# Designing a helical minibinder against a MarR family regulator

A tyrosine in the first helix of the target lay at the heart of this site, ringed by side chains from two binder helices. The target was a MarR family transcriptional regulator from Brevibacillus, possibly one domain of it, and the binder was an 84-residue miniprotein. All structures and binding effects described here came from a predictive model, not from experiments.

Target sequence: MGYYIGNMYRKMVQHISVQLRPFDITTEQFAALFQLYKSDGINQKELAKRTSKDQPTTTRILDALSRKGLIEKKMCQSDRRAFLISITTKGRKVMEEAIPVENKALEQVFEGLDSEQIEWLKQIMLHCSANIQRHTQE

Starting binder: SLREILQAMRDFLVLYWANLTDEELREEFIDILEDYEAFYEDGDDDDDAYEDFLDMALDFLFAAKQNGASPELVAEFKREFGIQ

This is the structural model for those sequences.
């Protein structure tokens, strides 16, 4: 079962990646930008939590986005040593165009399934994850 | 939303990988490499395609380290992924 889920996930990411190519961002870069697009000015630890990534991986993603001019660090006014991550005007323009494209790519993956089947798939993934966590130390 | 399903699948895979034996990790590693090579077999340099591959490889390496995979196995994976 895990092998087939891994194969499916990799194919989904590849499909989405092709669709995001005109925007010069990866699927994980899109995921980080999406969080910032919804909730601007969050710190890196919170962003890592929302994207289920470790801190070093999150740093690498943010550095890439910063080099592309899509995010910036803002100094927290109440704590001059803290930085908040913000999406830029360029980043917002990219996301306004990329969100519909990513959504369409996902719709193509799940074409032919109704909303009940899609919800069952989500619940099955959550259930299996909970079983692994319950039976292992994670 | 459909994005939530993608996230749930990724979260499952990280947990799944973190509980594999070293032999099972090696089998997953080969599958990941073969999918990448098959997708880009034409030899085209595509920075976005490489970045997506690197992102997945780093998730896999993180999960393998959490599982306590032998340092020799992790070093082998890093070398084959082209990661420092």
């Amino acid at each position: 079962m895990g092998y087939y889920i891994g194969n499916m996930y990799r194919k989904m990411v590849q499909h989405i990646s092709v669709q995001l190519r005109p925007f010069d961002i990866t699927t994980e870069q899109f995921a980080a930008l999406f969080q910032l697009y919804k909730s601007d000015g969050i710190n890196q630890k919170e962003l890592a939590k929302r994207t289920s990534k470790d801190q070093p991986t999150t740093t690498r993603i943010l550095d890439a986005l910063s080099r592309k001019g899509l995010i910036e660090k803002k100094m927290c006014q109440s704590d001059r040593r803290a930085f908040l991550i913000s999406i830029t005007t360029k980043g917002r323009k990219v996301m306004e165009e990329a969100i519909p494209v990513e959504n369409k790519a996902l719709e193509q993956v799940f074409e032919g399934l109704d909303s009940e089947q899609i919800e069952w798939l989500k619940q099955i993934m959550l259930h299996c994850s909970a079983n692994i966590q319950r039976h292992t130390q994670e | 939303s459909l994005r939530e399903i993608l996230q749930a699948m990724r979260d499952f895979l990280v947990l799944y990988w973190a509980n594999l034996t070293d032999e099972e990790l090696r089998e997953e590693f080969i599958d990941i490499l073969e999918d990448y090579e098959a997708f880009y077999e034409d030899g085209d340099d595509d920075d976005d395609a490489y970045e997506d591959f690197l992102d997945m490889a780093l998730d896999f390496l993180f999960a393998a380290k959490q599982n306590g995979a032998s340092p020799e196995l992790v070093a082998e994976f890093k070398r084959e992924f082209g990661i420092q």

Binder helix 1 lay along a largely hydrophobic surface including that tyrosine, Tyr9. Helix 2 passed the target's Arg10, and helix 3 faced a polar patch around its Thr26. Each step applied several replacements to the baseline, the best design so far.

## Step 1: L2A/E27Q/D48E/D59S

L2A/E27Q/D48E/D59S was predicted to be neutral, leaving the baseline unchanged. Binder Glu48 gained a salt bridge to target Lys68, while Ser59 gave up one to target Lys53 and the small Ala2 no longer reached target Glu107 or Ile118. Gains and losses may have cancelled.

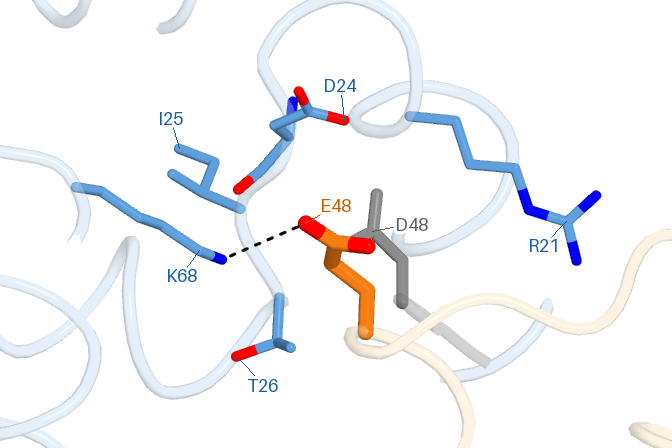
D48E near target Asp24, Thr26 and Lys68, with the old side chain gray, the new one orange and target residues blue. These views use one predicted model apiece and draw its polar contacts as dashes; the text goes by what most predictions agree on, which may be fewer bonds.

## Step 2: Y16F/N19R

Y16F/N19R made no appreciable difference in silico and was dropped. In helix 1, Phe16 added contact with target Tyr3, and the long Arg19 hydrogen-bonded to target Thr136. These peripheral additions apparently counted for little.

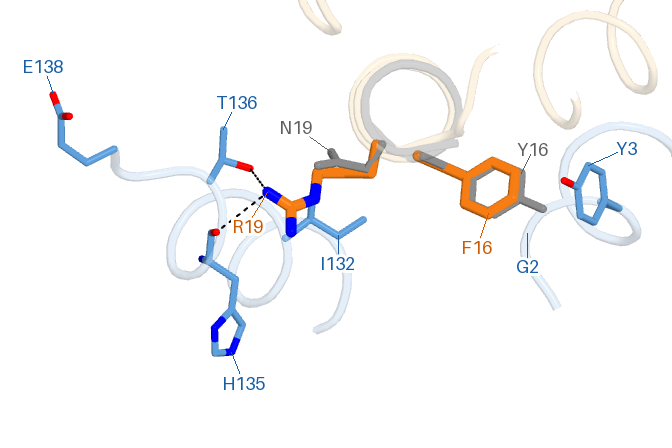
Y16F and N19R with target Gly2, Tyr3, Ile132 and Thr136.

## Step 3: D46V/E51K

With D46V/E51K, predicted binding stayed level and the baseline stood. The binder's loop residue 46 lost its salt bridge to target Arg21, and residue 51 lost its link to target Lys68. Binder Asp52 paired with Arg21 instead, perhaps compensating.

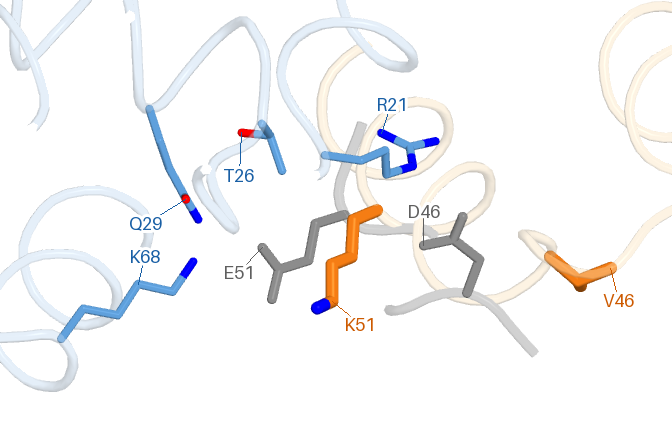
E51K and D46V with target Arg21, Thr26, Gln29 and Lys68.

## Step 4: L6F/N19D/D31V

L6F/N19D/D31V performed like the baseline in silico and was not kept. The binder's larger Phe6 reached target Val13, Ile16 and Leu106, while Val31 lost touch with target Tyr3. The hydrophobic pocket seemed to have room for a ring without clearly rewarding it.

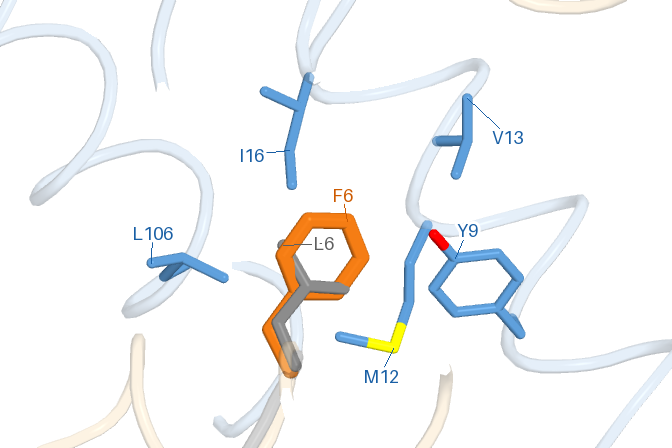
L6F among target Tyr9, Met12, Val13, Ile16 and Leu106.

## Step 5: E28Q/F62Y

E28Q/F62Y was predicted to be neutral and was set aside. Removing the charge at binder position 28 broke a salt bridge to target Arg10, which thus appeared dispensable. Binder Tyr62 rested against target Asp54 as phenylalanine had.

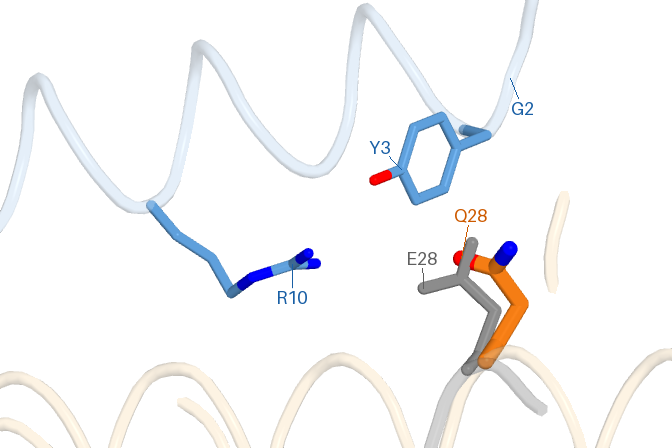
E28Q near target Gly2, Tyr3 and Arg10.

## Step 6: L6E/D52F/D55E

L6E/D52F/D55E was predicted to bind more weakly and was rejected. Binder Asp52 had hydrogen-bonded to target Ser17 and to Thr27, including its backbone, which phenylalanine could not do. Binder Glu6 brought charge into a hydrophobic pocket, near the target's acidic Glu102. Either could explain the decline, as Glu55 kept its salt bridge to target Arg60.

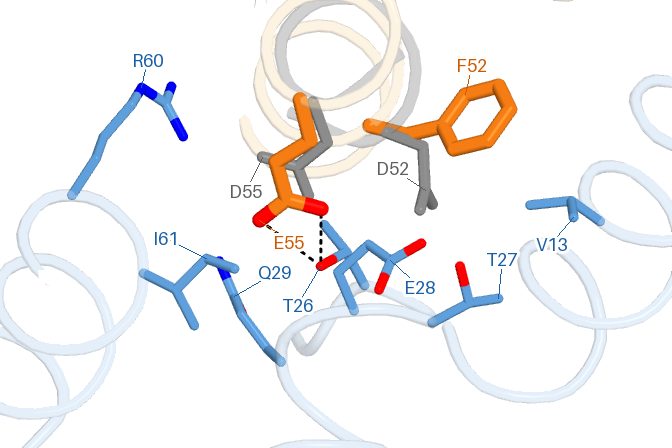
D55E and D52F with target Val13, Thr26, Thr27 and Arg60.

## Step 7: R10F/A49P/E51R

R10F/A49P/E51R left predicted binding about the same, so the baseline remained. Binder Phe10 removed a like-charge approach to target Lys53 but lost the hydrogen bond to the backbone of target Ser52. Binder Arg51 paired with target Asp24 yet sat near Lys68, another apparent trade.

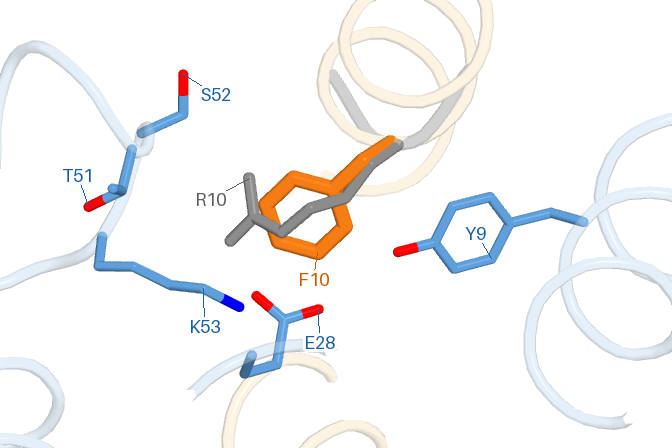
R10F beside target Tyr9, Ser52 and Lys53.

## Step 8: D48N/D55Y

D48N/D55Y outperformed the starting design in silico and became the baseline. In helix 3, Asn48 turned a like-charge encounter with target Asp24 into a hydrogen bond. Binder Tyr55 gave up a salt bridge to target Arg60, but spread its ring over target Thr26, Glu28, Arg60 and Ile61 and hydrogen-bonded to Gln29. Less repulsion and fuller packing may both have helped.

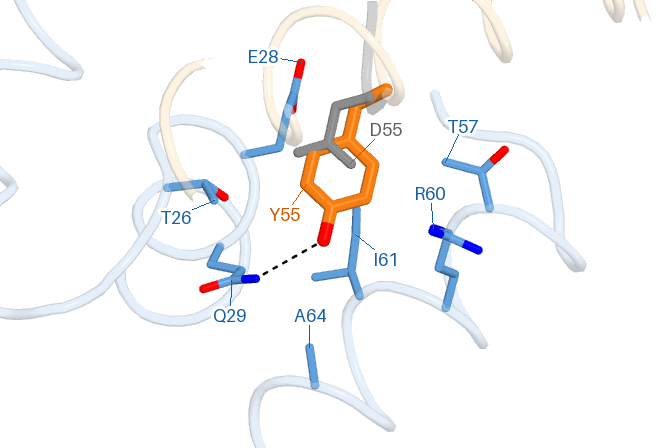
D55Y among target Thr26, Glu28, Gln29, Arg60 and Ile61.

## Step 9: F12L/I32Y/N48E/Y55D

F12L/I32Y/N48E/Y55D was predicted to be deleterious and was discarded. Binder Glu48 put an acid back beside target Asp24, Asp55 surrendered the ring's contacts with target Arg60 and Ile61, and the smaller Leu12 lost target Ile132. Undoing the chemistry of step 8 was a plausible cause, though not an isolated one.

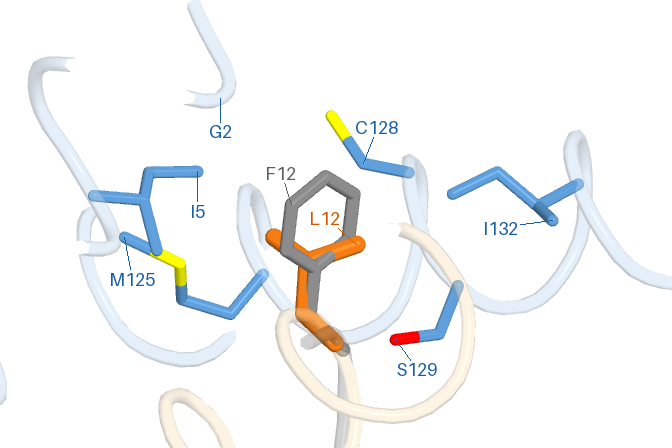
F12L with target Ile5, Met125, Cys128 and Ile132.

## Step 10: F12Y/W17Y

F12Y/W17Y was computed to bind much like the baseline and was not adopted. Binder Tyr12 kept the ring's hydrophobic neighbours and hydrogen-bonded to the backbone of target Gly2, without evident benefit. Binder Tyr17 only grazed the target.

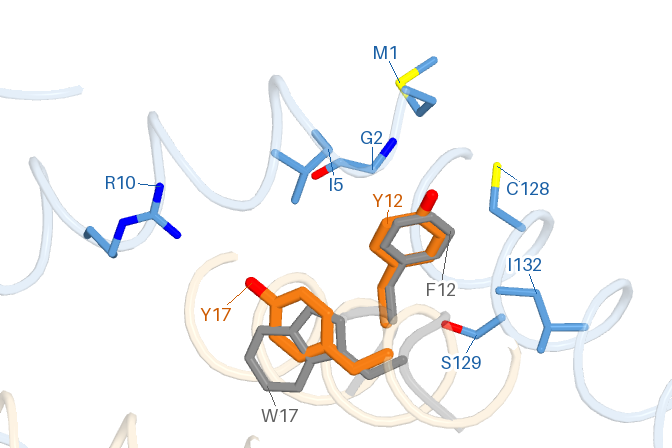
F12Y and W17Y near target Gly2, Ile5, Arg10 and Ile132.

## Step 11: R10Q/D11E/Y16F/M56I

R10Q/D11E/Y16F/M56I was predicted to bind more tightly and was carried forward. Binder Gln10 shed the positive charge near target Lys53 while, unlike the earlier phenylalanine, keeping the bond to the backbone of target Ser52. The longer Glu11 hydrogen-bonded to that same serine, branched Ile56 added contact with target Val13, and Phe16 stayed against target Gly2. A better fit around the serine may have contributed, but credit could not be divided.

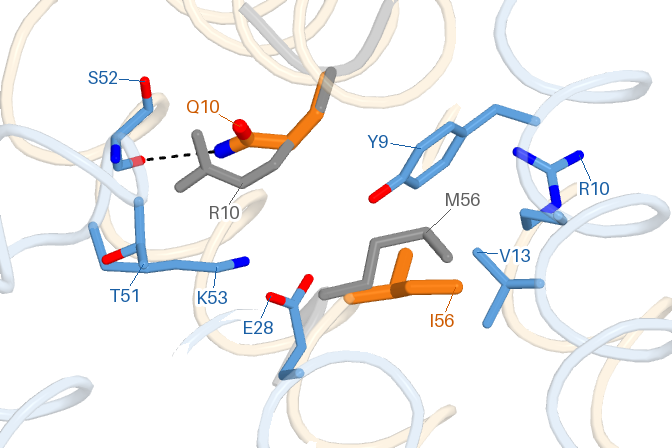
R10Q and M56I with target Tyr9, Val13, Ser52 and Lys53.

## Step 12: E4S/L15R/I32H

E4S/L15R/I32H underperformed in silico, and the baseline held. Binder Ser4 had only a hydrogen bond to target Lys122 where glutamate had formed a salt bridge. Binder Arg15 added hydrogen bonds to target Ser129 and Gln133, but these may not have repaid the cost of placing a charge against Ile132. Binder His32 still touched target Arg10.

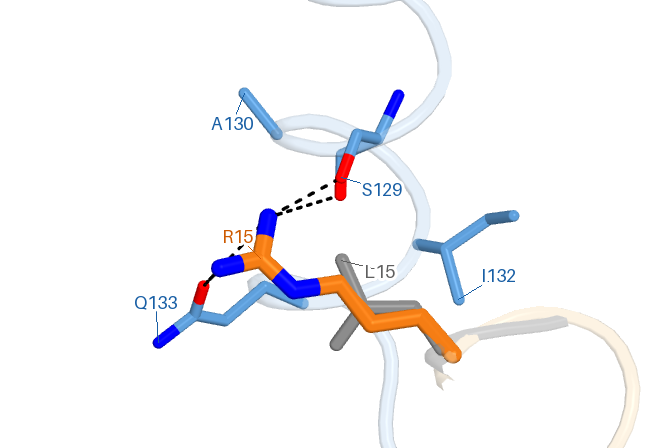
L15R beside target Ser129, Ile132 and Gln133.

## Step 13: L2I/N48H/D52F/L58A

L2I/N48H/D52F/L58A was predicted to bind far more weakly and was abandoned. Binder Phe52 again lost the hydrogen bonds to target Ser17 and Thr27, while His48 left target Asp24 and Lys68 for Ser17. Binder Tyr55 also lost target Arg60, suggesting wider disruption along helix 3. Contacts at binder positions 2 and 58 changed little.

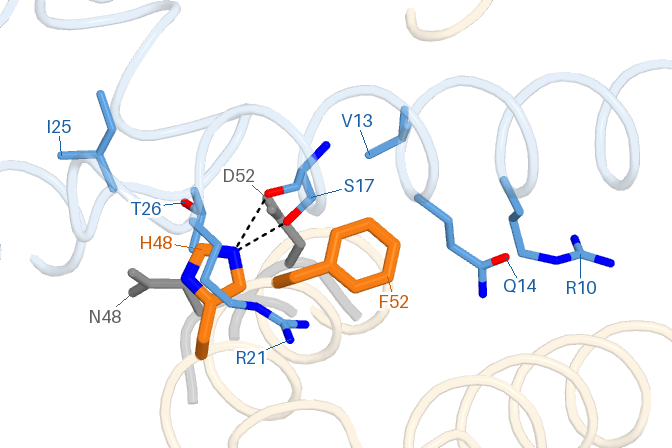
N48H and D52F with target Val13, Ser17, Arg21 and Thr26.

## Step 14: F12Y/D31N/D44L

F12Y/D31N/D44L was predicted to be beneficial and became the baseline. In the binder's loop, Leu44 exchanged a salt bridge to target Arg21 for packing against target Gln14 and Val18. Binder Tyr12 kept the same neighbours, and Asn31 stayed marginal. Since F12Y had been part of a neutral pair in step 10, the leucine was a reasonable but unproven explanation.

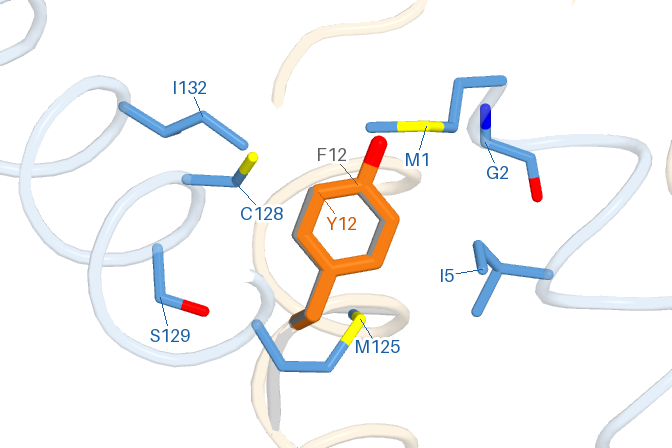
F12Y among target Gly2, Ile5, Met125, Cys128 and Ile132.

## Step 15: L15F/F16D/E28Y

L15F/F16D/E28Y underperformed by a wide margin in silico and was rejected. Binder Asp16 withdrew from target Gly2 and Tyr3, and Phe15 lost target Ser129 and Gln133. Binder Tyr28 reached Gly2 but gave up the salt bridge to target Arg10. The start of helix 1 also lost target Ile118, hinting that the helix sat less well overall.

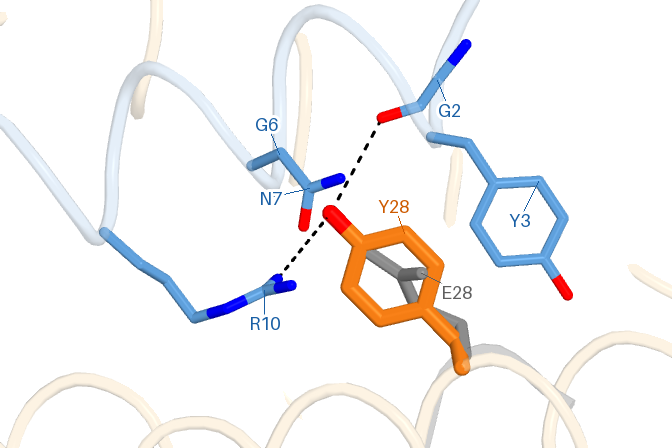
E28Y near target Gly2, Tyr3 and Arg10.

## Step 16: E4D/M9W/D52Q/F62V

For E4D/M9W/D52Q/F62V, the model predicted weaker binding, so the baseline stayed. Binder Asp4, Trp9 and Val62 kept their predecessors' partners, but Gln52 lost the hydrogen bonds to target Ser17 and Thr27. Even a polar substitute apparently could not match the short carboxylate, although crowding by tryptophan remained possible.

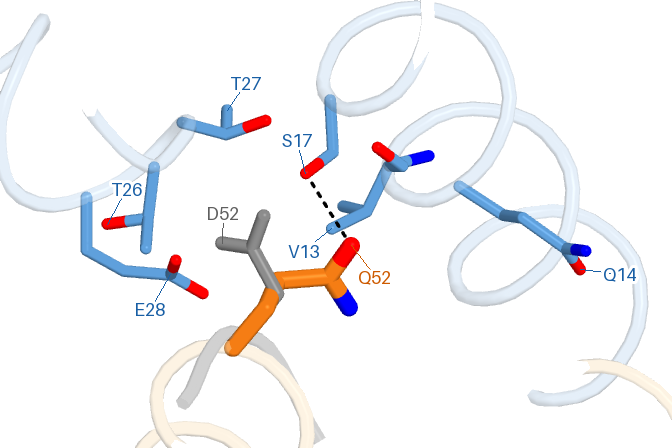
D52Q with target Val13, Ser17, Thr26 and Thr27.

## Step 17: A49L/F62K

A49L/F62K was predicted to be neutral and was not retained. In helix 3, Leu49 gained contact with target Gln14, while Lys62 only brushed target Asp54 and formed no salt bridge. Both positions appeared tolerant.

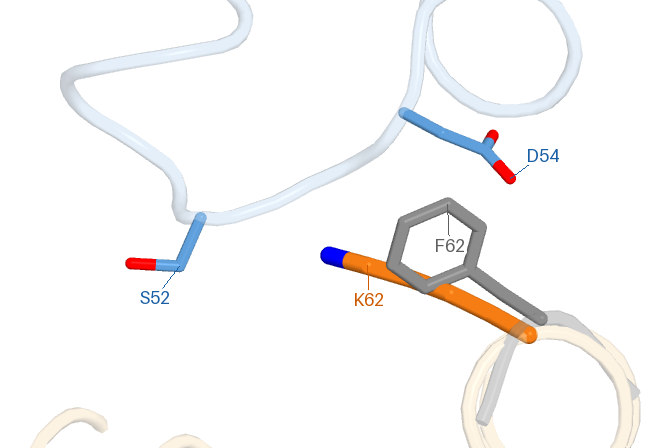
F62K near target Ser52 and Asp54.

## The resulting design

The best design came from step 14 and carried R10Q/D11E/F12Y/Y16F/D31N/D44L/D48N/D55Y/M56I. It was predicted to bind far more tightly than the start, with a confidently modelled interface.

Final binder: SLREILQAMQEYLVLFWANLTDEELREEFINILEDYEAFYEDGLDDDNAYEDFLYIALDFLFAAKQNGASPELVAEFKREFGIQ

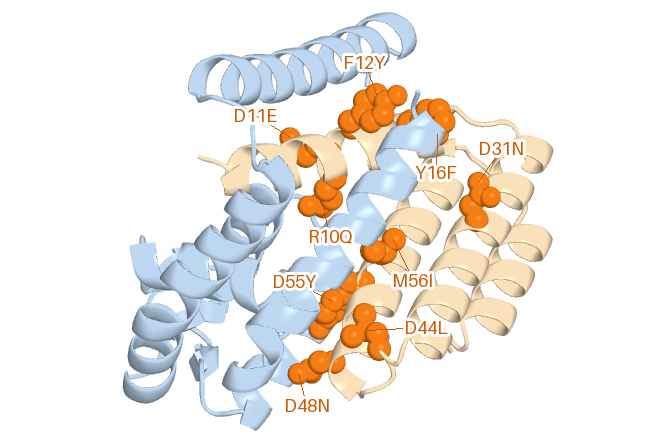
The final complex, with the target pale blue, the binder pale orange and side chains that differ from the start as orange spheres.

## What this target wants

The predictions favored a hydrophobic face on binder helix 1: Leu2, Ile5, Leu6, Met9, Leu13 and Leu15, with rings at 12 and 16, covering the target's first helix and its stretch from Leu106 to Ile132. Alongside it, they favored Glu4 near target Lys122, and Gln10 and Glu11 bonding to target Ser52.

Elsewhere on the binder, they favored Asp52 against target Ser17 and Thr27, a neutral amide at 48 beside target Asp24, tyrosine at 55, and aliphatic side chains at 44 and 56. Positions 19, 49, 51 and 62 tolerated varied chemistry.

Every design that replaced Asp52, or put a charge at binder position 6, 15 or 16, was predicted to bind more weakly. Those changes are the ones to avoid, with the caution that each was tested alongside others.